Designing a small binder for the S23 ribosomal protein of Mesotoga

How does a small protein hold on to a surface that is part oily and part charged? The site on this target, the S23 ribosomal protein from Mesotoga (possibly a single domain of it), is built from helices that mix aromatic and small nonpolar side chains with lysines, arginines and glutamates. Covering nonpolar surface is generally favorable, but a charge pulled out of water usually needs a partner in return.

The target sequence is: MGKSFAKDVYELTSFFPSDEKFGLVAQLRRAAVSVVSNIAEGAGKKHKKDFDHFLYLARGSLNETVAQLEISFEFGYMNRDRLDHIEMKAESINKML

The starting design, an 87-residue minibinder, is: HNKGEKLSKKTVKKLKKLAKKFVKEKLPDSMSDLAKQAILELIEDQIEDVGKGEGKAEDIADILAIAANDPSLYDEFLKELQKIINQ

The two are predicted to dock like this:
């Protein structure tokens, strides 16, 4: 689920204007990869404190990605159907955390 | 959105082998084996898309550089990917 979400972010941001390459594109991709990393780190932890820490970080990265996707929609970089689809994936991930 | 030429199955296999090497050797030791595997699977999915003409080698290199928190790995990995793609 996290890998599918990150792949969708990479595919979507490939259509963004080139002047966003170091702005929204870079920020979205970094946040999306962090979701994958933090979920996987949490999954390997023995102690509840460590597990909860990485899930907290994963949720933060997920919220950051969603907020920036909504900004991208407001700028006209994606349509409503695409936003709804990727937000559905984000919600599914959030429920699993 | 097809971005380039389709690659042979042999070339895709070489790209995945290179990715496994870079993940094993370049991702930090502080990263768990589970996290390294998750990053490798993300990279391998992108390699599949590149093989179909539906992705970019730059995105593969970008994933690794972000995961390692090491921007210098972008150019290093991209060079090796391109060598295999252009053979």
């Amino acid at each position: 689920m996290g890998k599918s979400f990150a792949k969708d972010v990479y595919e979507l941001t490939s259509f963004f204007p080139s002047d966003e390459k170091f702005g929204l594109v870079a920020q979205l991709r970094r946040a999306a990869v962090s979701v994958v990393s933090n979920i996987a780190e949490g999954a390997g932890k023995k102690h509840k404190k460590d597990f909860d820490h990485f899930l907290y970080l994963a949720r933060g990265s997920l919220n950051e990605t969603v907020a920036q996707l909504e900004i991208s929609f407001e700028f006209g970089y994606m349509n409503r159907d695409r936003l709804d689809h990727i937000e559905m994936k984000a919600e599914s991930i959030n429920k699993m955390l | 959105h097809n971005k380039g030429e389709k690659l042979s199955k042999k070339t895709v296999k070489k790209l995945k082998k290179l990715a496994k090497k870079f993940v094993k050797e370049k991702l930090p030791d502080s990263m768990s084996d589970l996290a390294k595997q998750a990053i490798l699977e993300l990279i391998e999915d992108q390699i599949e898309d590149v093989g179909k003409g539906e992705g970019k080698a730059e995105d593969i290199a970008d994933i690794l550089a972000i995961a390692a928190n090491d921007p210098s790995l972008y150019d290093e990995f991209l060079k090796e990917l391109q060598k295999i793609i252009n053979q």

All structures and outcomes here are computed, from models assessed at the binding interface, and none is measured. Each trial edits the parent sequence, meaning the best design so far, and is compared with it.

1. True or false: the H1E and E41W variant is predicted to outperform the parent sequence. False, it is predicted to do far worse, and no reliable bound structure emerges. The binder's H1, at the tip of the chain, has no steady contact to lose. Its E41, in helix 2, lies against the target's K3 and forms a salt bridge, a pairing of opposite charges. Tryptophan cannot supply that charge, a plausible cause, though the edits are not tested separately.

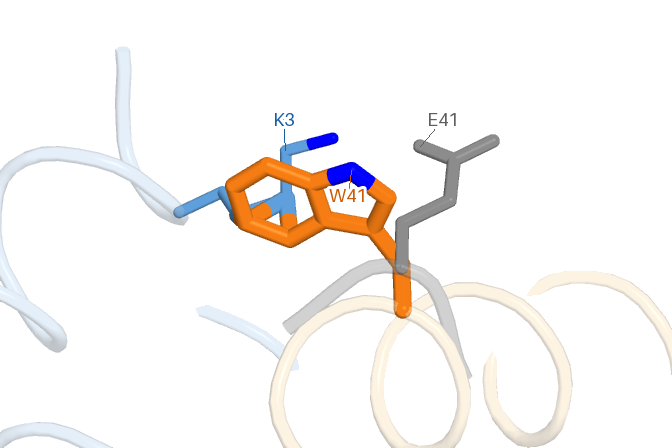
E41W beside the target's K3, with the old side chain in gray, the new one in orange and target residues in blue. Each close-up shows one of several predicted models, with close polar atoms joined by dashes; some don't hold up in repeat predictions, and the text doesn't count them.

2. If you can, please tell me: with Q46I and N69G, is the binder predicted to become less sticky toward the target? No, it is modelled as stickier, and both edits enter the parent sequence. In the binder's helix 2, Q46 has no steady contact, whereas I46 grazes the target's K7, and the binder's L42 now rests on K7 too. Nonpolar side chains may suit the hydrocarbon stem of this lysine. Loop position 69 makes no lasting contact either way, but cannot be denied a share of the gain.

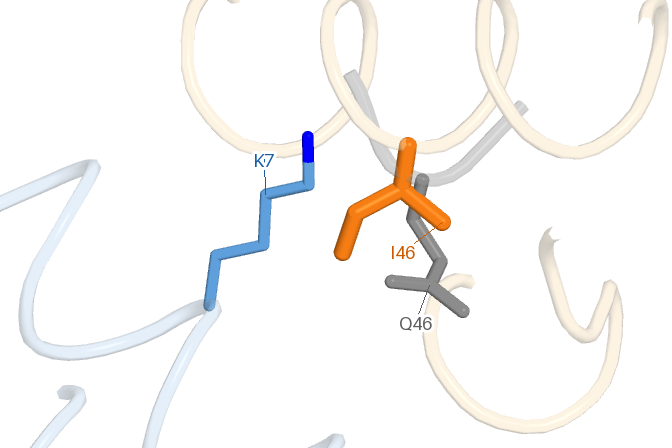
Q46I with the target's K7.

3. Would D49T with D62S tighten or loosen the predicted grip? Loosen it greatly, leaving no dependable pose. The binder's D49, in helix 2, forms a salt bridge with the target's K7 while sitting near the like-charged E11. Its D62, in helix 3, touches and hydrogen bonds to the target's Y10. Both edits remove a negative charge, and either could be responsible.

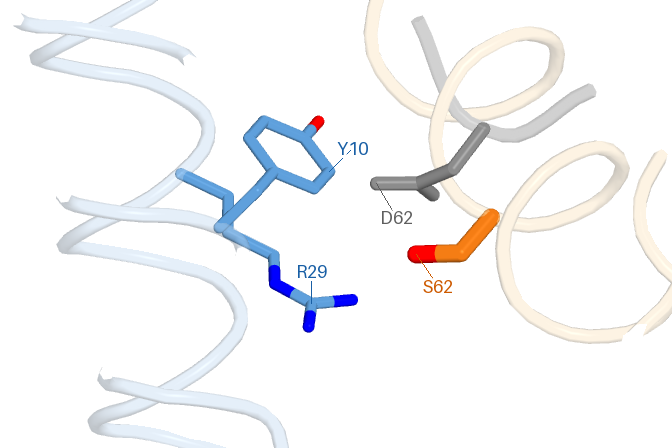
D62S with the target's Y10 and R29.

4. True or false: D62Q alone is expected to outperform the parent sequence. False, it falls far behind in the prediction, with no convincing complex. Glutamine can form hydrogen bonds, but it is neutral and longer than aspartate. The binder's contact with the target's Y10, close to the positive R29, seems to need more than just a polar group.

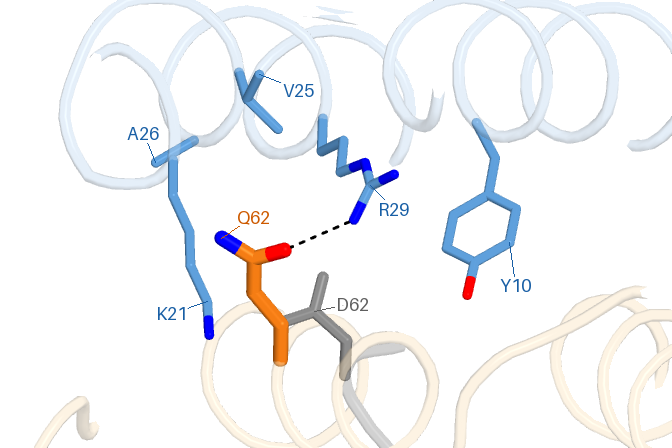
D62Q among target residues including Y10, A26 and R29.

5. Does I66V make the binder less sticky in the model? No, it is predicted to be about equally sticky, and the parent sequence stays. The binder's I66, in helix 3, lies across the target's R29, R30 and V33. Valine, one carbon smaller, gives up R29 but keeps the others, which suggests that nonpolar contact with R30 and V33 is enough.

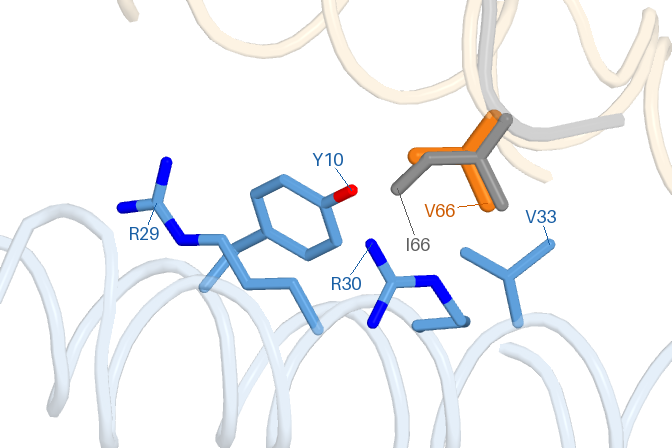
I66V with the target's Y10, R29, R30 and V33.

6. Would K56A with D62E tighten or loosen the modelled grip? Loosen it, by a wide margin. The binder's loop residue K56 only brushes the target's S14, and alanine loses that touch. The binder's E62 keeps the hydrogen bond to the target's Y10 and forms a salt bridge with R29, but no longer packs against Y10. Elsewhere, the binder gains contacts with the target's K7, Y10 and E11, while its L42 leaves the target's K3. These contacts hardly explain so large a drop. The longer acid may shift the fit, though K56A could contribute.

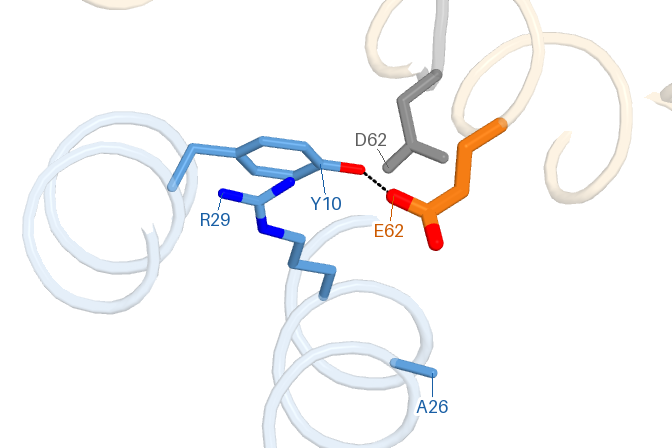
D62E with the target's Y10, A26 and R29.

7. True or false: the D59I variant is computed to bind better than the parent sequence. False, it is computed to be far worse and finds no trustworthy pose. The binder's D59, in helix 3, touches the target's Y10 and pairs with R29. Isoleucine could in principle cover a ring but offers arginine no countercharge, so the salt bridge probably matters.

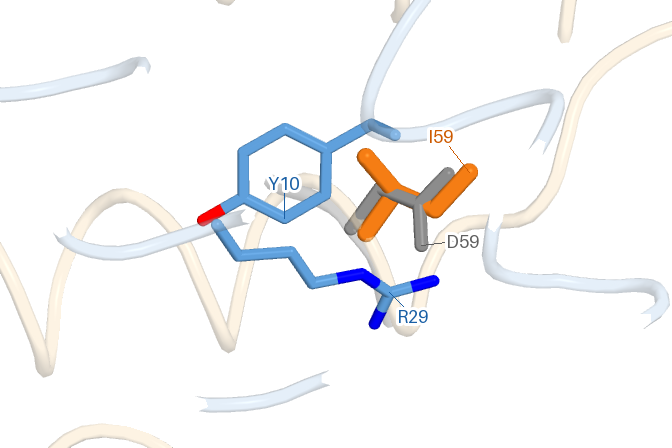
D59I with the target's Y10 and R29.

8. With L34I, is the binder expected to become less sticky? No, the prediction is about level, and the edit is not kept. The binder's L34, in helix 2, skims the target's A40, A43 and G44, while isoleucine settles on A40. This patch of small residues appears to accept either nonpolar shape.

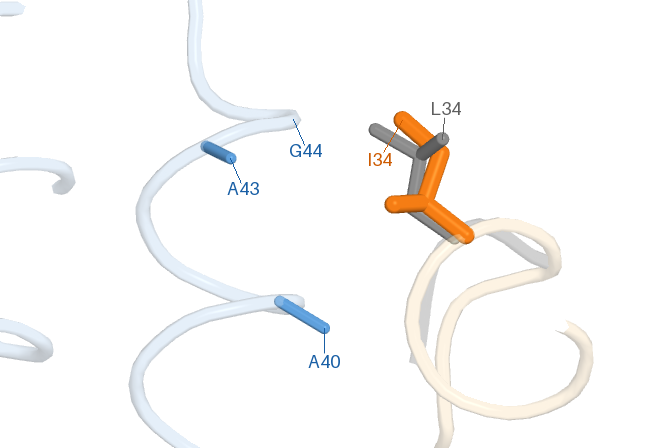
L34I with the target's A40, A43 and G44.

9. Would D49E with I66R tighten or loosen the predicted hold? Loosen it sharply, with no credible bound arrangement. In the binder's helix 2, D49E lengthens the acid that pairs with the target's K7. In helix 3, I66R puts a positive charge where isoleucine covered the target's R29, R30 and V33. Repulsion between arginines is a reasonable suspect, but is not isolated.

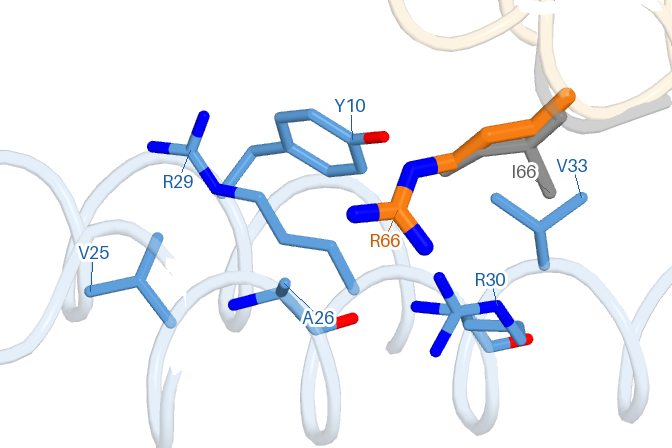
I66R, with the variant laid onto the earlier design's pose, near target residues including R29, R30 and V33.

10. True or false: I39S with D45L would improve predicted binding. False, it is much worse, and the model cannot place the binder with confidence. Both positions lie in the binder's helix 2, where I39 lightly touches the target's V33 and V36, and D45 just reaches K7. Losing nonpolar cover for the valines or an acid near the lysine could each cost more than such light contacts suggest.

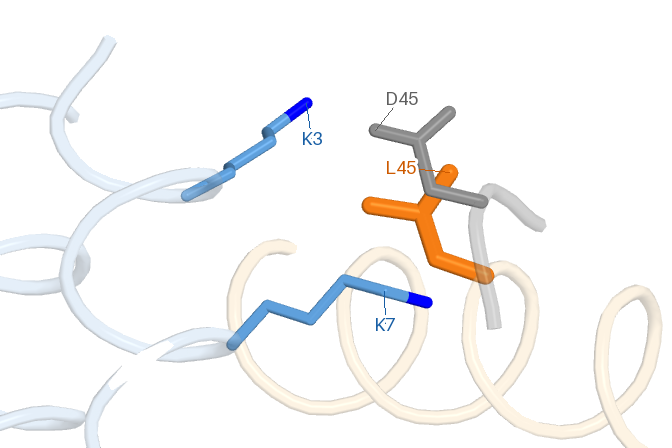
D45L with the target's K3 and K7.

11. Please tell me: do L34I and G55L together leave the binder less sticky in the prediction? No, it is modelled as stickier, and both edits are carried forward. The binder's I34 again sits on the target's A40. In a binder loop, G55 has no steady contact, but L55 lies against the target's E11. The binder's H1, I39 and I46 gain packing on the target's F15, V36 and Y10 respectively, while its D59 and D62 stop packing on Y10. Since L34I alone changes little, the added leucine probably drives the gain.

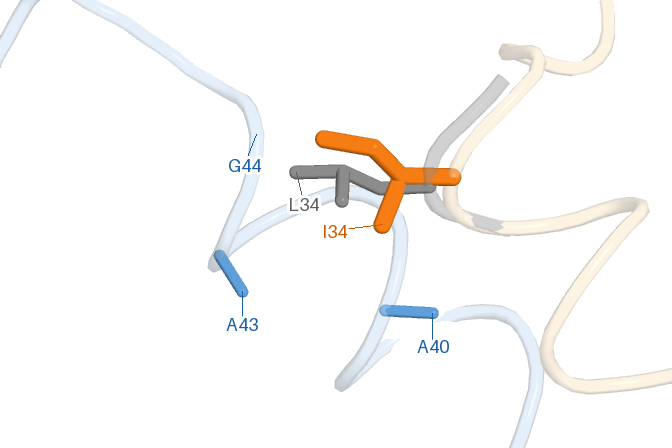
L34I with the target's A40, A43 and G44.

12. Would A35S with E41Q tighten or loosen the computed grip? Loosen it a great deal. In the binder's helix 2, A35 rests on the target's E41, and serine adds hydrogen bonds to that residue's side chain and backbone. The binder's own E41, once changed to glutamine, still touches the target's K3 but loses the salt bridge. The binder's H1 also leaves the target's F15. The lost charge may be to blame, or serine may bury a polar group where a methyl fits better.

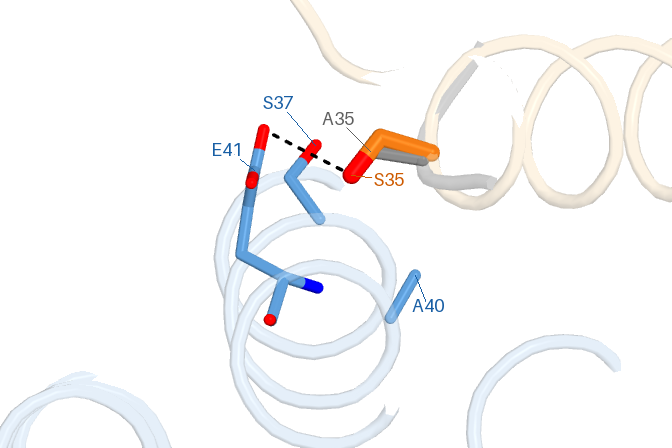
A35S with the target's S37, A40 and E41.

13. True or false: the K56P variant is predicted to outperform the parent sequence. False, the two are predicted roughly to tie, so the edit is dropped. Neither side chain at this binder loop position holds a steady contact. The binder's K3, A35 and L55 gain contacts with the target's F15, A40 and Y10 respectively, without clear benefit.

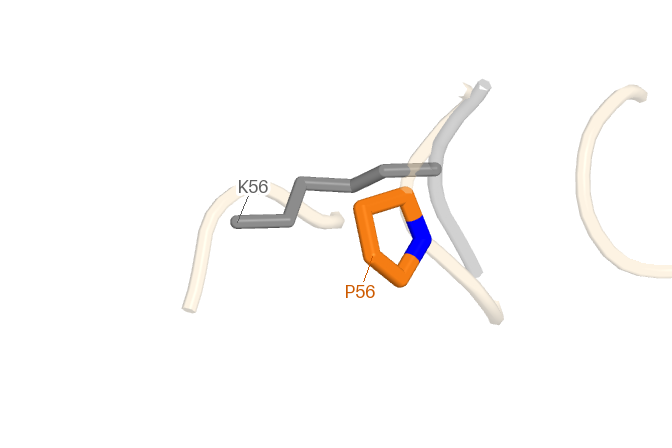
K56P, with no target residue close enough to be drawn.

14. With A35L and E41Q, is the binder modelled as less sticky? Yes, far less, and no reliable pose remains. In the binder's helix 2, leucine may crowd the spot where alanine meets the target's E41, while glutamine again removes the charge facing the target's K3. Every variant lacking the binder's E41 has fared badly, although each carries another edit too.

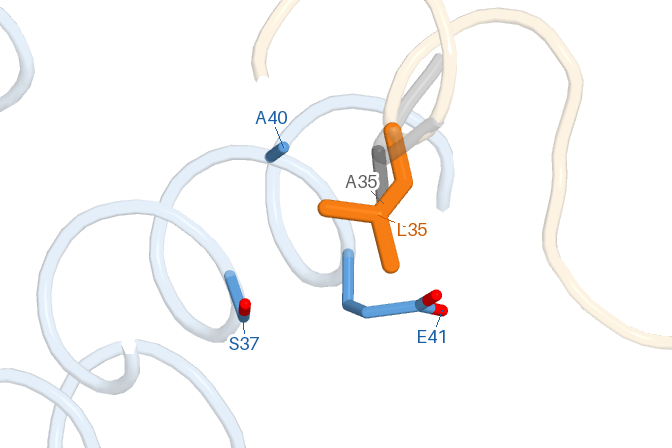
A35L with the target's S37, A40 and E41.

15. Would M31A with D45N tighten or loosen the expected grip? Loosen it, plainly though not drastically. Binder loop position 31 barely reaches the target's E41 as either methionine or alanine. In helix 2, N45 lies more closely against the target's K7 than D45 does, but has no charge. Weaker attraction to that lysine would fit this result and trial 10, though the lost methionine may also count.

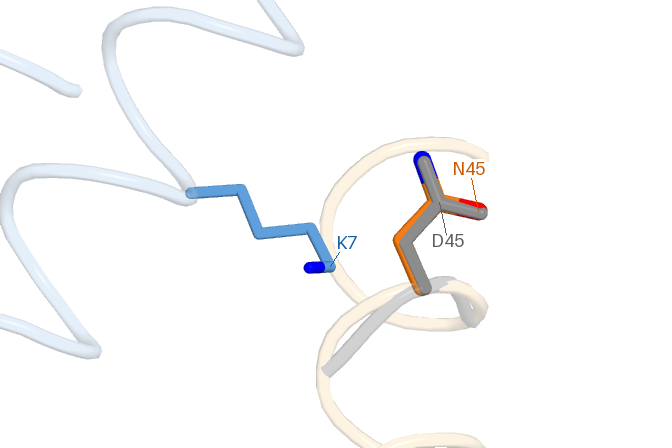
D45N with the target's K7.

16. True or false: N2P is computed to outperform the parent sequence. True, it is predicted to bind better and joins the parent sequence. Neither asparagine nor proline at this position in the binder's opening loop steadily touches the target, so contacts do not explain the gain. Proline restricts the backbone and might steady the chain end near the target's S14 and F15.

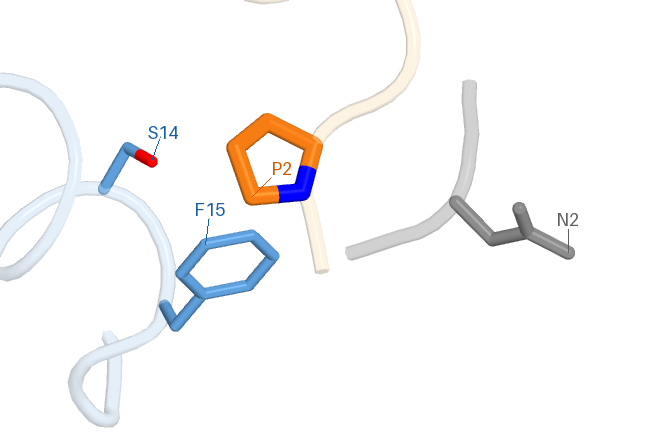
N2P, with the old binder laid onto the new pose, near the target's S14 and F15.

17. If you can, tell me: do I34S and A61I make the binder less sticky in the model? Yes, it is predicted to be much less sticky. In the binder's helix 2, S34 trades packing on the target's A40 for a hydrogen bond to its backbone. The binder's I39, L42 and D45 also lose packing on the target's V36, K3 and K7 respectively. Helix 2 may need a nonpolar anchor here, although A61I, in helix 3 and without steady target contact, could disturb the binder's own fold.

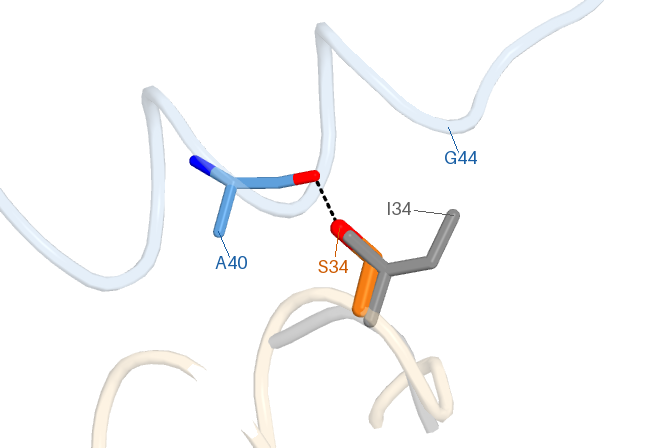
I34S with the target's A40 and G44.

18. Would L42I with I66T tighten or loosen the predicted grip? Loosen it severely. In helix 2, the binder's L42 covers the target's K3, A6 and K7. Isoleucine exchanges K7 for V36, which the binder's I39 stops packing on. In helix 3, T66 loses the target's R29 and keeps R30 and V33, just as the tolerated valine does. The cost may therefore lie in threonine's polarity, in the altered branching at position 42, or in both.

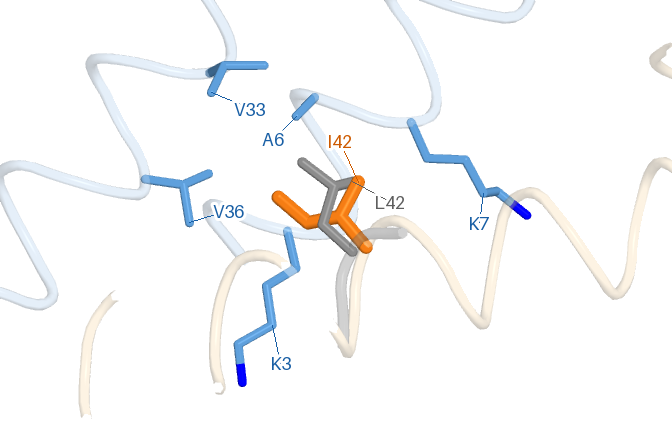
L42I with the target's K3, A6, K7, V33 and V36.

19. True or false: D49S with E54K is expected to outperform the parent sequence. True, predicted binding improves, and both edits are kept. The binder's D49, in helix 2, and E54, in a loop, both hold negative charge near the target's E11. S49 gives up the salt bridge to the target's K7 but hydrogen bonds to E11, while K54 brushes E11 and S14. The binder's K3 and I39 gain the target's F15 and S37 respectively, and its D45 stops packing on K7. Relief of repulsion is a likely explanation, with the credit undivided.

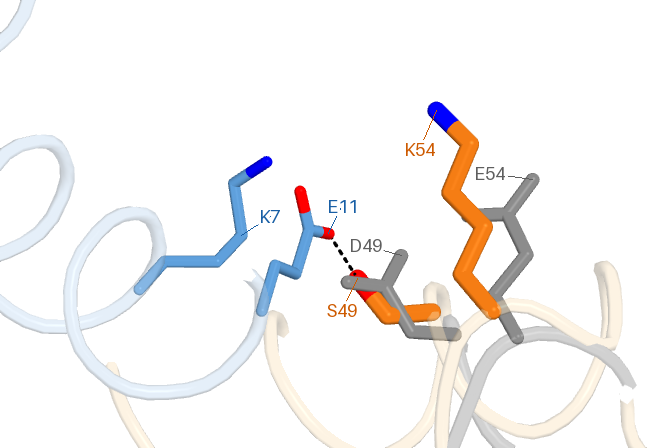
D49S and E54K with the target's K7 and E11.

The best design overall comes from trial 19 and carries N2P, L34I, Q46I, D49S, E54K, G55L and N69G. It is predicted to bind far better than the starting design, with a confidently modelled interface.

Its sequence is: HPKGEKLSKKTVKKLKKLAKKFVKEKLPDSMSDIAKQAILELIEDIIESVGKGKLKAEDIADILAIAAGDPSLYDEFLKELQKIINQ

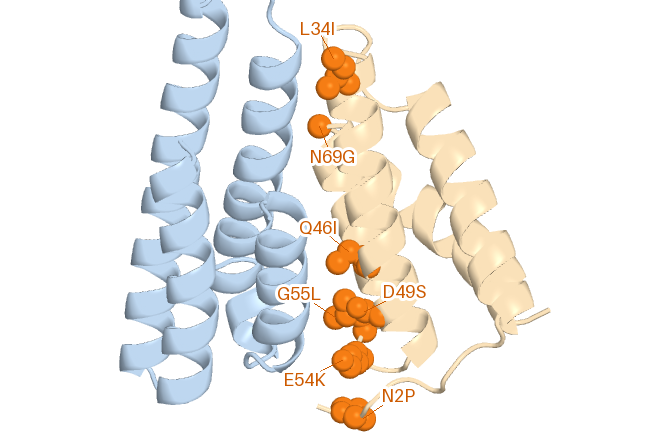
The whole final complex, with the target in pale blue, the binder in pale orange and the side chains that differ from the start as orange spheres.

So what does this target want from a binder? The predictions favor acids facing its positive residues. The clearest cases are the binder's D59 and D62, which both pair with the target's R29 in the best design, with D62 also hydrogen bonding to Y10. Evidence from paired edits supports keeping the binder's E41 opposite the target's K3, and D45 near K7. Around the target's E11, the models prefer a small hydrogen-bonding serine at binder position 49 together with lysine at 54.

Between the charges, the predictions favor nonpolar cover. The binder's I34 and I39 meet the target's A40 and V36, and its L42, I46 and L55 line the stretch from the target's K3 to E11. Its I63 covers the target's Y10 and V33, and its I66 covers R29, R30 and V33, where valine serves about as well. Beside the target's E41, the best design keeps a small A35 and a hydrogen-bonding S32. Proline is favored at binder position 2, between the H1 and K3 that touch the target's F15.

The predictions argue against neutralizing the binder's D59 or D62 and, less directly, against lengthening D62, replacing its E41, crowding acids near the target's E11, or putting polar or charged groups at binder positions 34, 39 and 66. Several variants gain hydrogen bonds or packing and still fare worse, so the models seem to reward matched charge and shape more than added contact.